Substitutions in a nanobody against 6-pyruvoyl tetrahydrobiopterin synthase

Target, 6-pyruvoyl tetrahydrobiopterin synthase: MTERIGYITRVQSFSACHRLHLTDEENKEVYGKCNNPYGHGHNYKVEVTVRGKIDPVTGMVMNLTDLKRCIEEVIMIPLDHKNLDKDVPYFADVVSTTENLAIYIWDNMAKALPASLLYEIRIHETDKNIVVYRGE

Starting nanobody, numbered sequentially rather than by an antibody scheme: EVQLVESGGGVVQPGGSLRLSCAASGFPFSKYMMYWYRQAAGIERELIASILPRGLKLYVDSVKGRFTISRDNSENTMYLQMNSLRAEDTGLYYCAAHNPLSKPDDDDYWGQGTLVTVSS

In silico complex, binder last:
Amino acid sequence: MTERIGYITRVQSFSACHRLHLTDEENKEVYGKCNNPYGHGHNYKVEVTVRGKIDPVTGMVMNLTDLKRCIEEVIMIPLDHKNLDKDVPYFADVVSTTENLAIYIWDNMAKALPASLLYEIRIHETDKNIVVYRGE
Amino acid sequence: EVQLVESGGGVVQPGGSLRLSCAASGFPFSKYMMYWYRQAAGIERELIASILPRGLKLYVDSVKGRFTISRDNSENTMYLQMNSLRAEDTGLYYCAAHNPLSKPDDDDYWGQGTLVTVSS
Repeated sequence: MTERIGYITRVQSFSACHRLHLTDEENKEVYGKCNNPYGHGHNYKVEVTVRGKIDPVTGMVMNLTDLKRCIEEVIMIPLDHKNLDKDVPYFADVVSTTENLAIYIWDNMAKALPASLLYEIRIHETDKNIVVYRGE
Repeated sequence: EVQLVESGGGVVQPGGSLRLSCAASGFPFSKYMMYWYRQAAGIERELIASILPRGLKLYVDSVKGRFTISRDNSENTMYLQMNSLRAEDTGLYYCAAHNPLSKPDDDDYWGQGTLVTVSS
């Protein structure tokens, strides 16, 4: 029996704000115009891709309802409508860049999913600003 | 002090069943992702099942349909029902816990393991 490999992606959106732990001048230098005393909000779009064998009986890499529930528990509940720097302990000591958000999401999704299923986290900070992380 | 204490291991014939327990204390159990790992002699520890705080259960292919993970948040206890046991299921079974909100420096919690031997 030939084993076939599939990739499936689920896309979810969430909103969050962040205020970086830099001085106002450091914030302007590093992040440009994103220096708001109460934070800067984004509507993030996250794409979670899993990769695995296509089960010959079910025809699936993974049950999509299970992937949806995992994303909800690991990504949406902890992050949606949150201030990343104040409400998410991970970001107390880690700068809340989109790159570091991708690492956070990867680490927790990888611990939730069966080994070797998680392939890629892709985050759209805006329509034009995209970060991809593959656990490297 | 955080503790994860596994129990229920033993010797069983192929095709038999065992139920493992992991009693947890010292942390808010209901908010943690919980795991069963196993380690056969000479092999790296492998994740076999996970259960998320809201009850989503995930398994590796080698145990799907034979093992059932569950949790009782009122008793701070996680379980693994193992049916249709095979010789290759022999190993040390570990309980583990992960806080999904943990800081990068925070370690996961681990138990000391309970031995399962499947032999004639």

All structures and outcomes below are computed predictions, unverified by measurement.

1. In the starting design, the first running best, binder Tyr35 lies against target Lys111 and hydrogen-bonds to its backbone, while binder Ser102 grazes target Tyr90. Is the Tyr35Asn, Ser102Gly variant predicted to bind more strongly?

Result: No, it appears to bind far more weakly, with no reliable placement on the target. Asparagine may be too short to reach Lys111, or glycine may loosen CDR3.

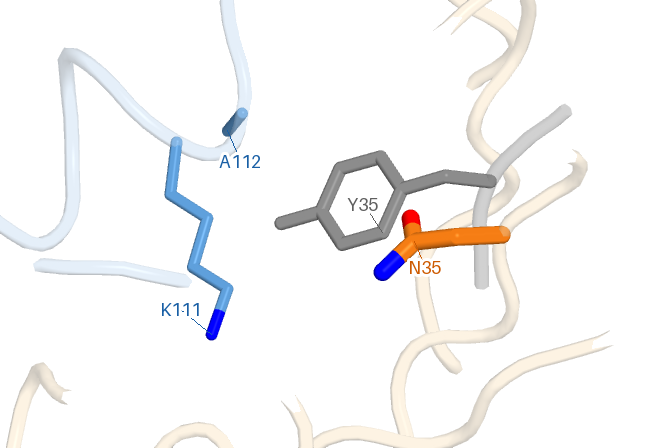
Tyr35Asn beside target Lys111 and Ala112, with the old side chain gray, the new one orange and target residues blue. Here and below, any dashes link polar atoms that lie close in one sampled model; the discussion ignores those that don't recur across predictions.

2. Binder Arg54 in CDR2 touches target Glu73 and Ile77, and binder His98 in CDR3 hydrogen-bonds to target Asn108 and Lys111. Which bin fits Arg54Asn with His98Glu: stronger binder, weaker binder, or no change?

Result: A much weaker predicted binder, without a dependable pose. Removing a positive charge beside Glu73 could be responsible, as could disturbing the histidine's hydrogen bonds.

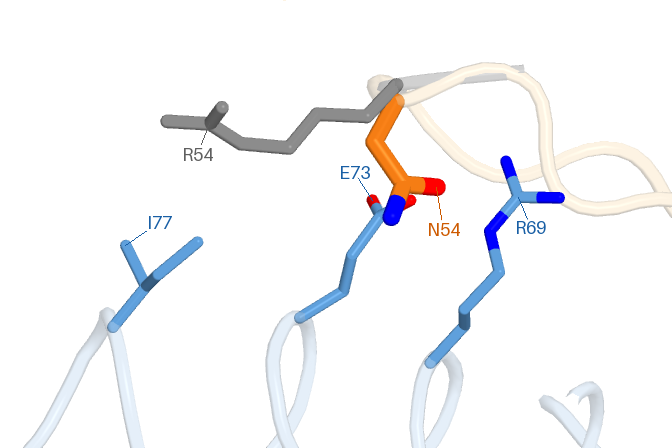
Arg54Asn, overlaid on the earlier pose, near target Arg69, Glu73 and Ile77.

3. Binder Leu101 in CDR3 rests on target Pro89. Does the Leu101His variant bind more tightly than the running best?

Result: No, predicted binding is essentially unchanged, and leucine stays. Histidine touches target Pro89, Tyr90 and Tyr104, but hydrogen bonds from elsewhere in CDR3 to target Lys111 and Tyr104 disappear, so gains and losses may cancel.

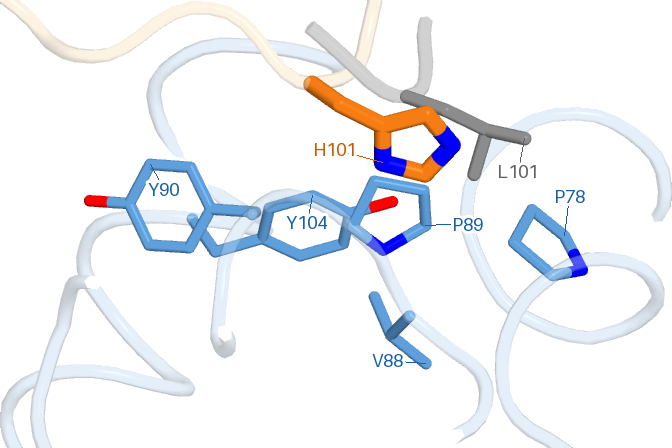
Leu101His among target Pro89, Tyr90 and Tyr104.

4. Binder Leu52 contacts target Cys70, Glu73 and Ala112, binder Ser102 skims target Tyr90, and binder Asp108 forms a salt bridge with target Lys111. Suppose Leu52Met, Ser102Phe and Asp108Trp were present. Would this be a poorer binder?

Result: Yes, a poorer one is predicted. Methionine keeps leucine's partners and phenylalanine reaches target Pro89, but tryptophan finds no lasting contact. Lys111 loses its salt bridge and its hydrogen bonds with binder Tyr35 and His98, which is the likeliest cost.

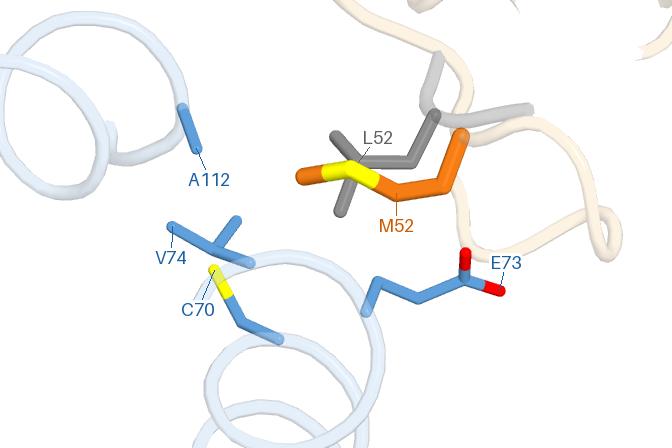
Leu52Met beside target Cys70, Glu73, Val74 and Ala112.

5. Binder Ser50 in CDR2 hydrogen-bonds to the backbone of target Ala112. Is the Ser50Phe variant predicted to bind more strongly?

Result: No, it appears to bind more weakly. The ring touches target Ala112 and Leu113, but it offers no hydroxyl and may be too bulky here.

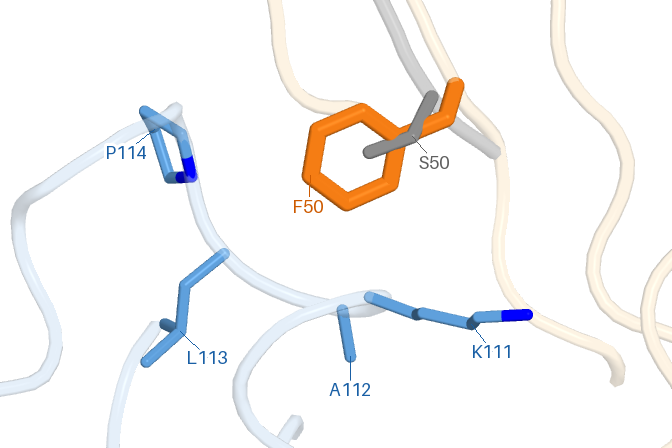
Ser50Phe near target Ala112 and Leu113.

6. The backbone of binder Pro100 in CDR3 hydrogen-bonds to target Tyr104. Where does Pro100Leu belong: stronger binder, weaker binder, or no change?

Result: A stronger predicted binder, which becomes the running best. Leucine keeps that bond, adds a backbone hydrogen bond to target Asn108, and settles against Asn108 and target Val74. Covering the nonpolar valine probably helps.

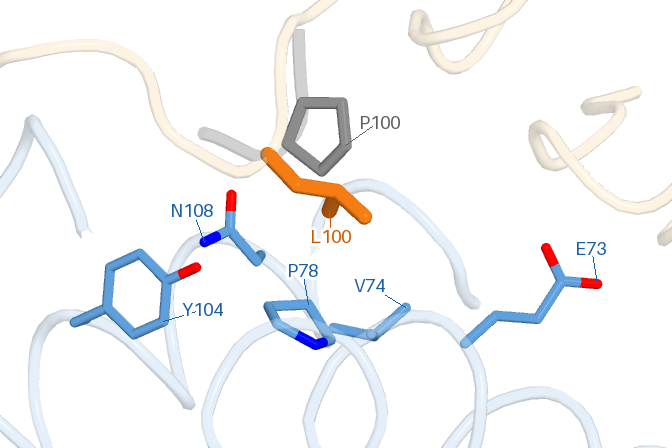
Pro100Leu with target Val74, Tyr104 and Asn108.

7. Binder Pro53 brushes target Glu73, binder Arg54 contacts target Glu73 and Ile77, and binder Lys103 touches target Pro89 and pairs with target Asp93. Does the Pro53Met, Arg54Val, Lys103Phe variant bind more tightly than the running best?

Result: No; predicted binding is far weaker, and no trustworthy pose emerges. Phenylalanine cannot form the Asp93 salt bridge, and the other substitutions may reshape CDR2, but their effects cannot be separated.

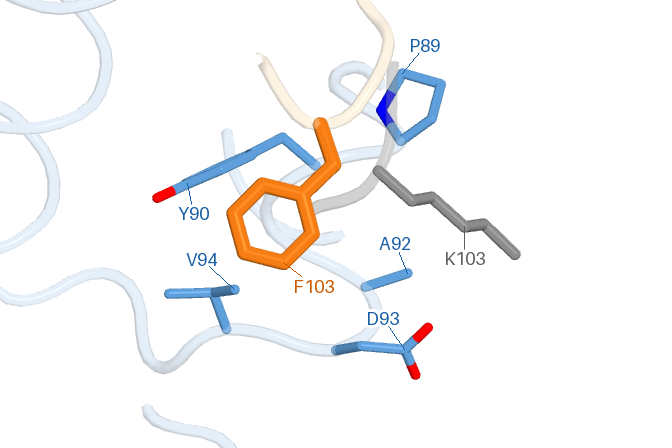
Lys103Phe near target Pro89 and Asp93.

8. Binder Leu58 in CDR2 leans on target Leu113, and binder Ser102 just reaches target Tyr90. Suppose Leu58Phe and Ser102Ala were present. Would the nanobody become a poorer binder?

Result: No, a better one is predicted, and both substitutions carry forward. Phenylalanine spans target Met62, Ala112 and Pro114, while alanine remains peripheral. The ring's wider nonpolar reach is the likelier cause, though it is not tested alone. Binder Ser50 loses its hydrogen bond, suggesting that bond is dispensable.

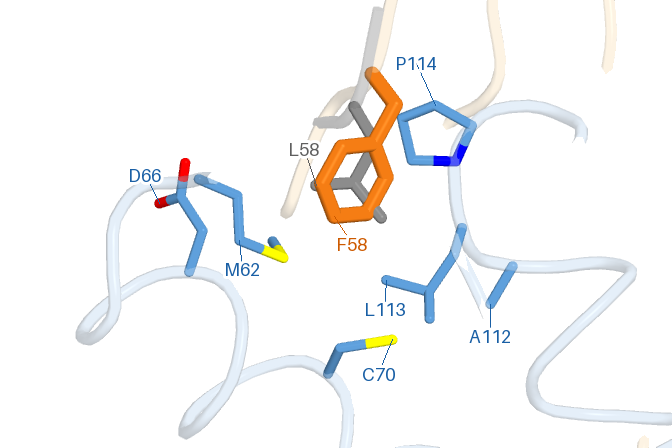
Leu58Phe among target Met62, Ala112, Leu113 and Pro114.

9. Binder Lys103 in CDR3 makes a salt bridge with target Asp93. Is the Lys103Tyr variant predicted to bind more strongly?

Result: No, it appears to bind more weakly. Tyrosine lies against target Pro89, but the salt bridge goes, as does a backbone hydrogen bond between binder Leu101 and target Tyr90. Ring contact seems a poor replacement for these polar links.

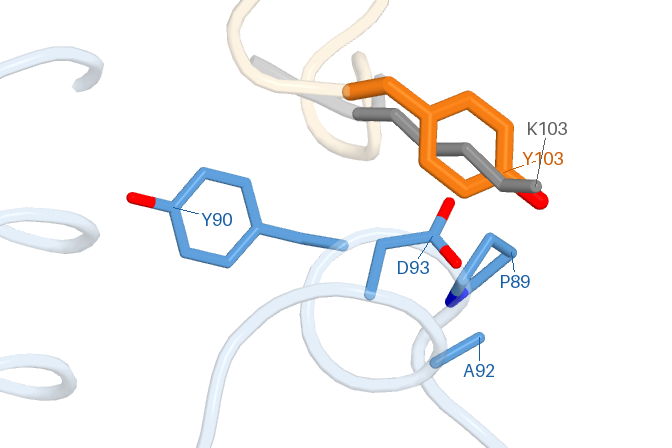
Lys103Tyr beside target Pro89, Tyr90 and Asp93.

10. Binder Tyr35 hydrogen-bonds to target Lys111, binder Leu52 meets target Cys70, Glu73 and Ala112, and binder Leu100 covers target Val74 and Asn108. Do Tyr35Glu, Leu52His and Leu100Thr together give a stronger binder, a weaker binder, or no change?

Result: A far weaker predicted binder, whose placement is uncertain. Making both leucine sites more polar plausibly spoils their fit against the target's helices, though losing the tyrosine could matter too.

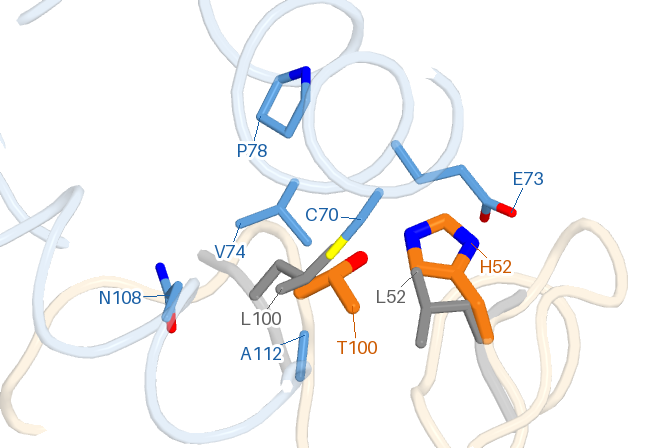
Leu100Thr and Leu52His, overlaid on the earlier pose, with target Cys70, Val74, Asn108 and Ala112.

11. Binder His98 hydrogen-bonds to target Asn108 and Lys111, while binder Leu101 touches target Pro89 and shares a backbone hydrogen bond with target Tyr90. Does the His98Phe, Leu101Met variant bind more tightly than the running best?

Result: No; computed binding is weaker. Methionine contacts target Pro78, Val88 and Pro89 without the Tyr90 bond, and phenylalanine has no stable partner. Losing histidine's hydrogen-bonding nitrogens is a likely cause.

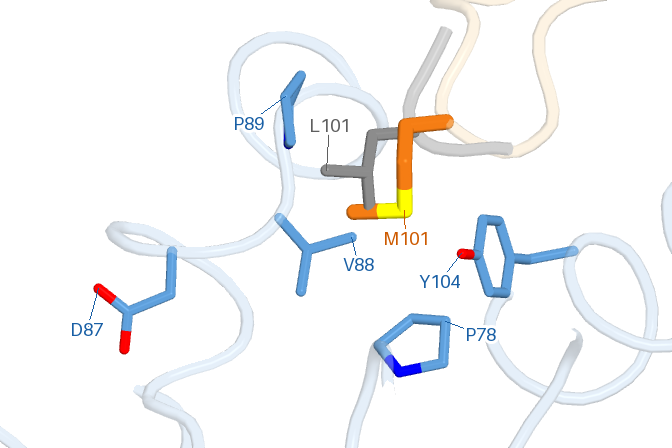
Leu101Met near target Pro78, Val88 and Pro89.

12. In CDR2, Arg54 contacts target Glu73 and Ile77, binder Leu56 meets target Asp66, Arg69 and Cys70, and binder Phe58 covers target Met62, Ala112 and Pro114. Suppose Arg54Tyr, Leu56Phe and Phe58Leu were present. Would this be a poorer binder?

Result: Yes, it is expected to be poorer. Both new rings keep their predecessors' partners, and Phe56 adds a backbone hydrogen bond to Glu73, but binder Leu58 reaches only target Leu113. That smaller footprint, or the loss of arginine's charge, may explain the decline.

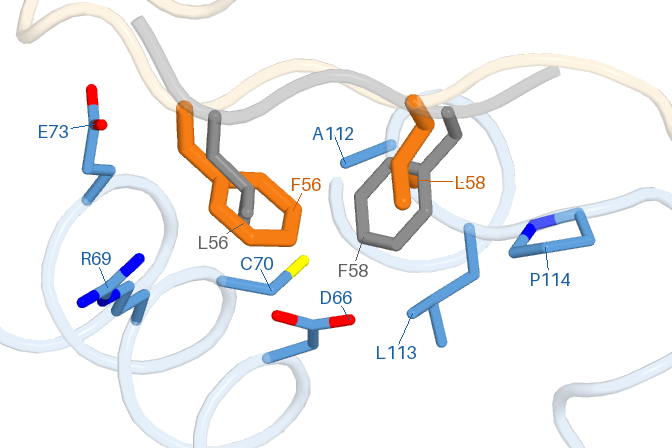
Leu56Phe and Phe58Leu with target Asp66, Arg69, Cys70 and Leu113.

13. Binder Leu100 sits against target Val74 and Asn108, its backbone hydrogen-bonded to target Tyr104 and Asn108. Is the Leu100His variant predicted to bind more strongly?

Result: No, it appears to bind far more weakly. The backbone bonds and Asn108 contact survive, but the Val74 contact does not. A polar ring probably suits this nonpolar spot badly, though the contacts alone do not explain so large a drop.

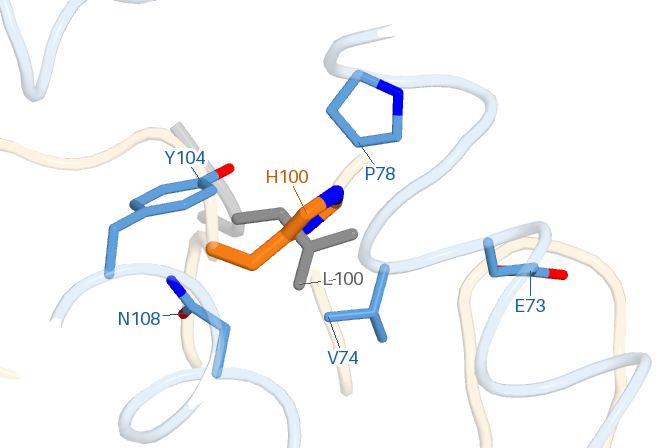
Leu100His beside target Val74, Tyr104 and Asn108.

14. Binder Met33 in CDR1 touches target Lys111 and Ala112, binder Leu100 meets target Val74 and Asn108, and binder Leu101 rests on target Pro89. Which bin fits Met33Phe, Leu100Val and Leu101Met together: stronger binder, weaker binder, or no change?

Result: A stronger predicted binder, so all three enter the running best. Phenylalanine adds target Glu73 and Val74, while valine and methionine both reach target Pro78 and keep their backbone bonds. Binder Arg54 gains a salt bridge with Glu73, although some contacts lapse, including binder His98's hydrogen bond to Lys111. Fuller nonpolar coverage may be the reason, but no single substitution can be credited.

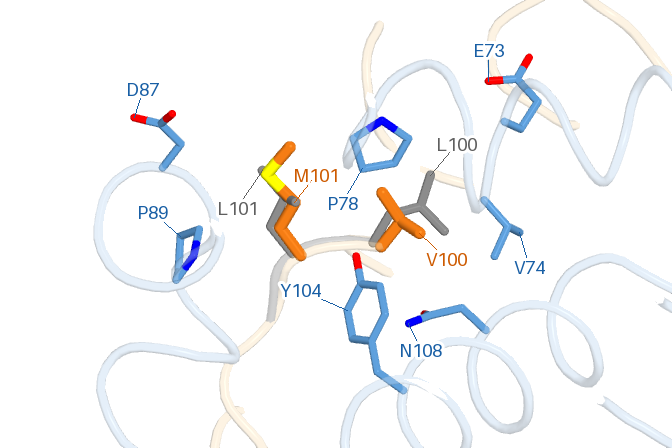
Leu100Val and Leu101Met among target Val74, Pro78, Pro89 and Asn108.

15. Binder Leu56 contacts target Asp66 and Arg69; binder Phe58 covers target Met62, Asp66, Cys70 and Pro114; and binder Val100 meets target Val74, Pro78 and Asn108. Does the Leu56Ile, Phe58Asn, Val100Gly variant bind more tightly than the running best?

Result: No; modelled binding is much weaker, with no convincing pose. Stripping nonpolar side chains from two loops probably removes too much contact, and glycine may also make CDR3 floppier.

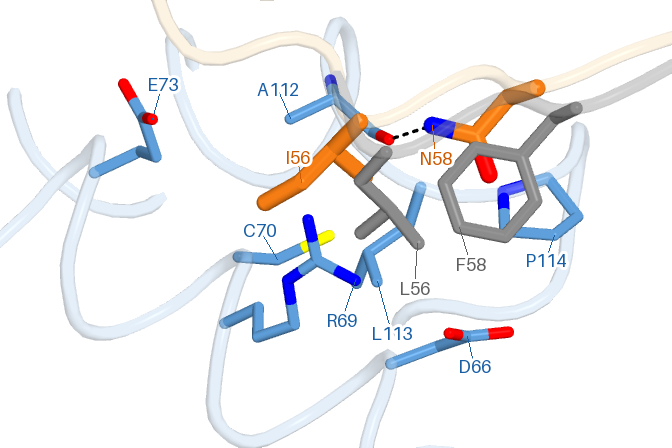
Phe58Asn and Leu56Ile near target Asp66, Arg69, Cys70 and Pro114.

16. Binder Val100 touches target Val74, Pro78 and Asn108, with backbone hydrogen bonds to target Tyr104 and Asn108. Suppose Val100Pro were present. Would this be a poorer binder?

Result: No, it is predicted to be about as good as before, and valine stays. Proline keeps the backbone bonds but gives up the packing. Perhaps that matters less now that binder Phe33 also covers Val74.

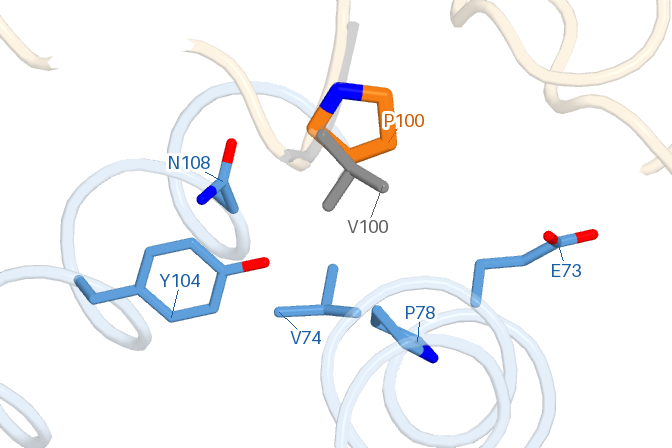
Val100Pro with target Val74, Pro78, Tyr104 and Asn108.

The overall best is variant 14, which carries Met33Phe, Leu58Phe, Pro100Val, Leu101Met and Ser102Ala relative to the start. It is predicted to bind far better than the starting design, with a confidently modelled interface.

Final sequence: EVQLVESGGGVVQPGGSLRLSCAASGFPFSKYFMYWYRQAAGIERELIASILPRGLKFYVDSVKGRFTISRDNSENTMYLQMNSLRAEDTGLYYCAAHNVMAKPDDDDYWGQGTLVTVSS

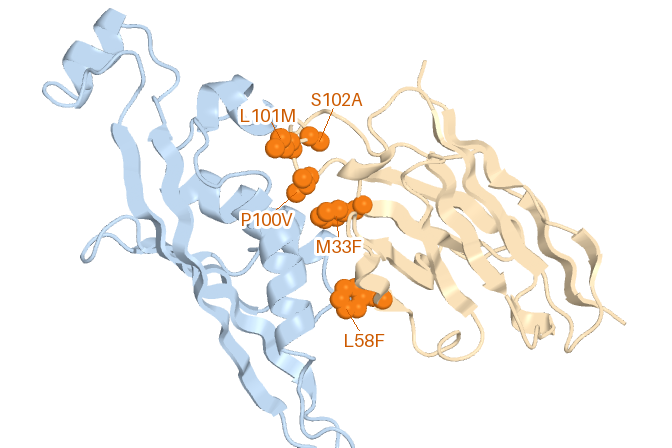
The whole final complex, with the target pale blue, the binder pale orange and side chains that differ from the start as orange spheres.

The predictions favor nonpolar coverage of the target's helices and nearby loops. In the best design, binder Phe33 and Leu52 lie around target Glu73 and Ala112, binder Phe58 reaches target Met62 and Pro114, and binder Met101 spans target Pro78 and Pro89. Support for these residues comes from combined substitutions. Binder position 100 suits an aliphatic side chain beside target Val74: leucine improves on proline early, while valine and proline are comparable in the final setting.

Around this surface, the predictions favor keeping the polar links: binder Lys103 with target Asp93, binder Arg54 with target Glu73, binder His98 with target Asn108, and binder Tyr35 and Asp108 with target Lys111. Of these, only Lys103 is tested alone. The predictions argue against a bulky ring at binder position 50, histidine at 100, and trading charged or hydrogen-bonding side chains for aromatic bulk.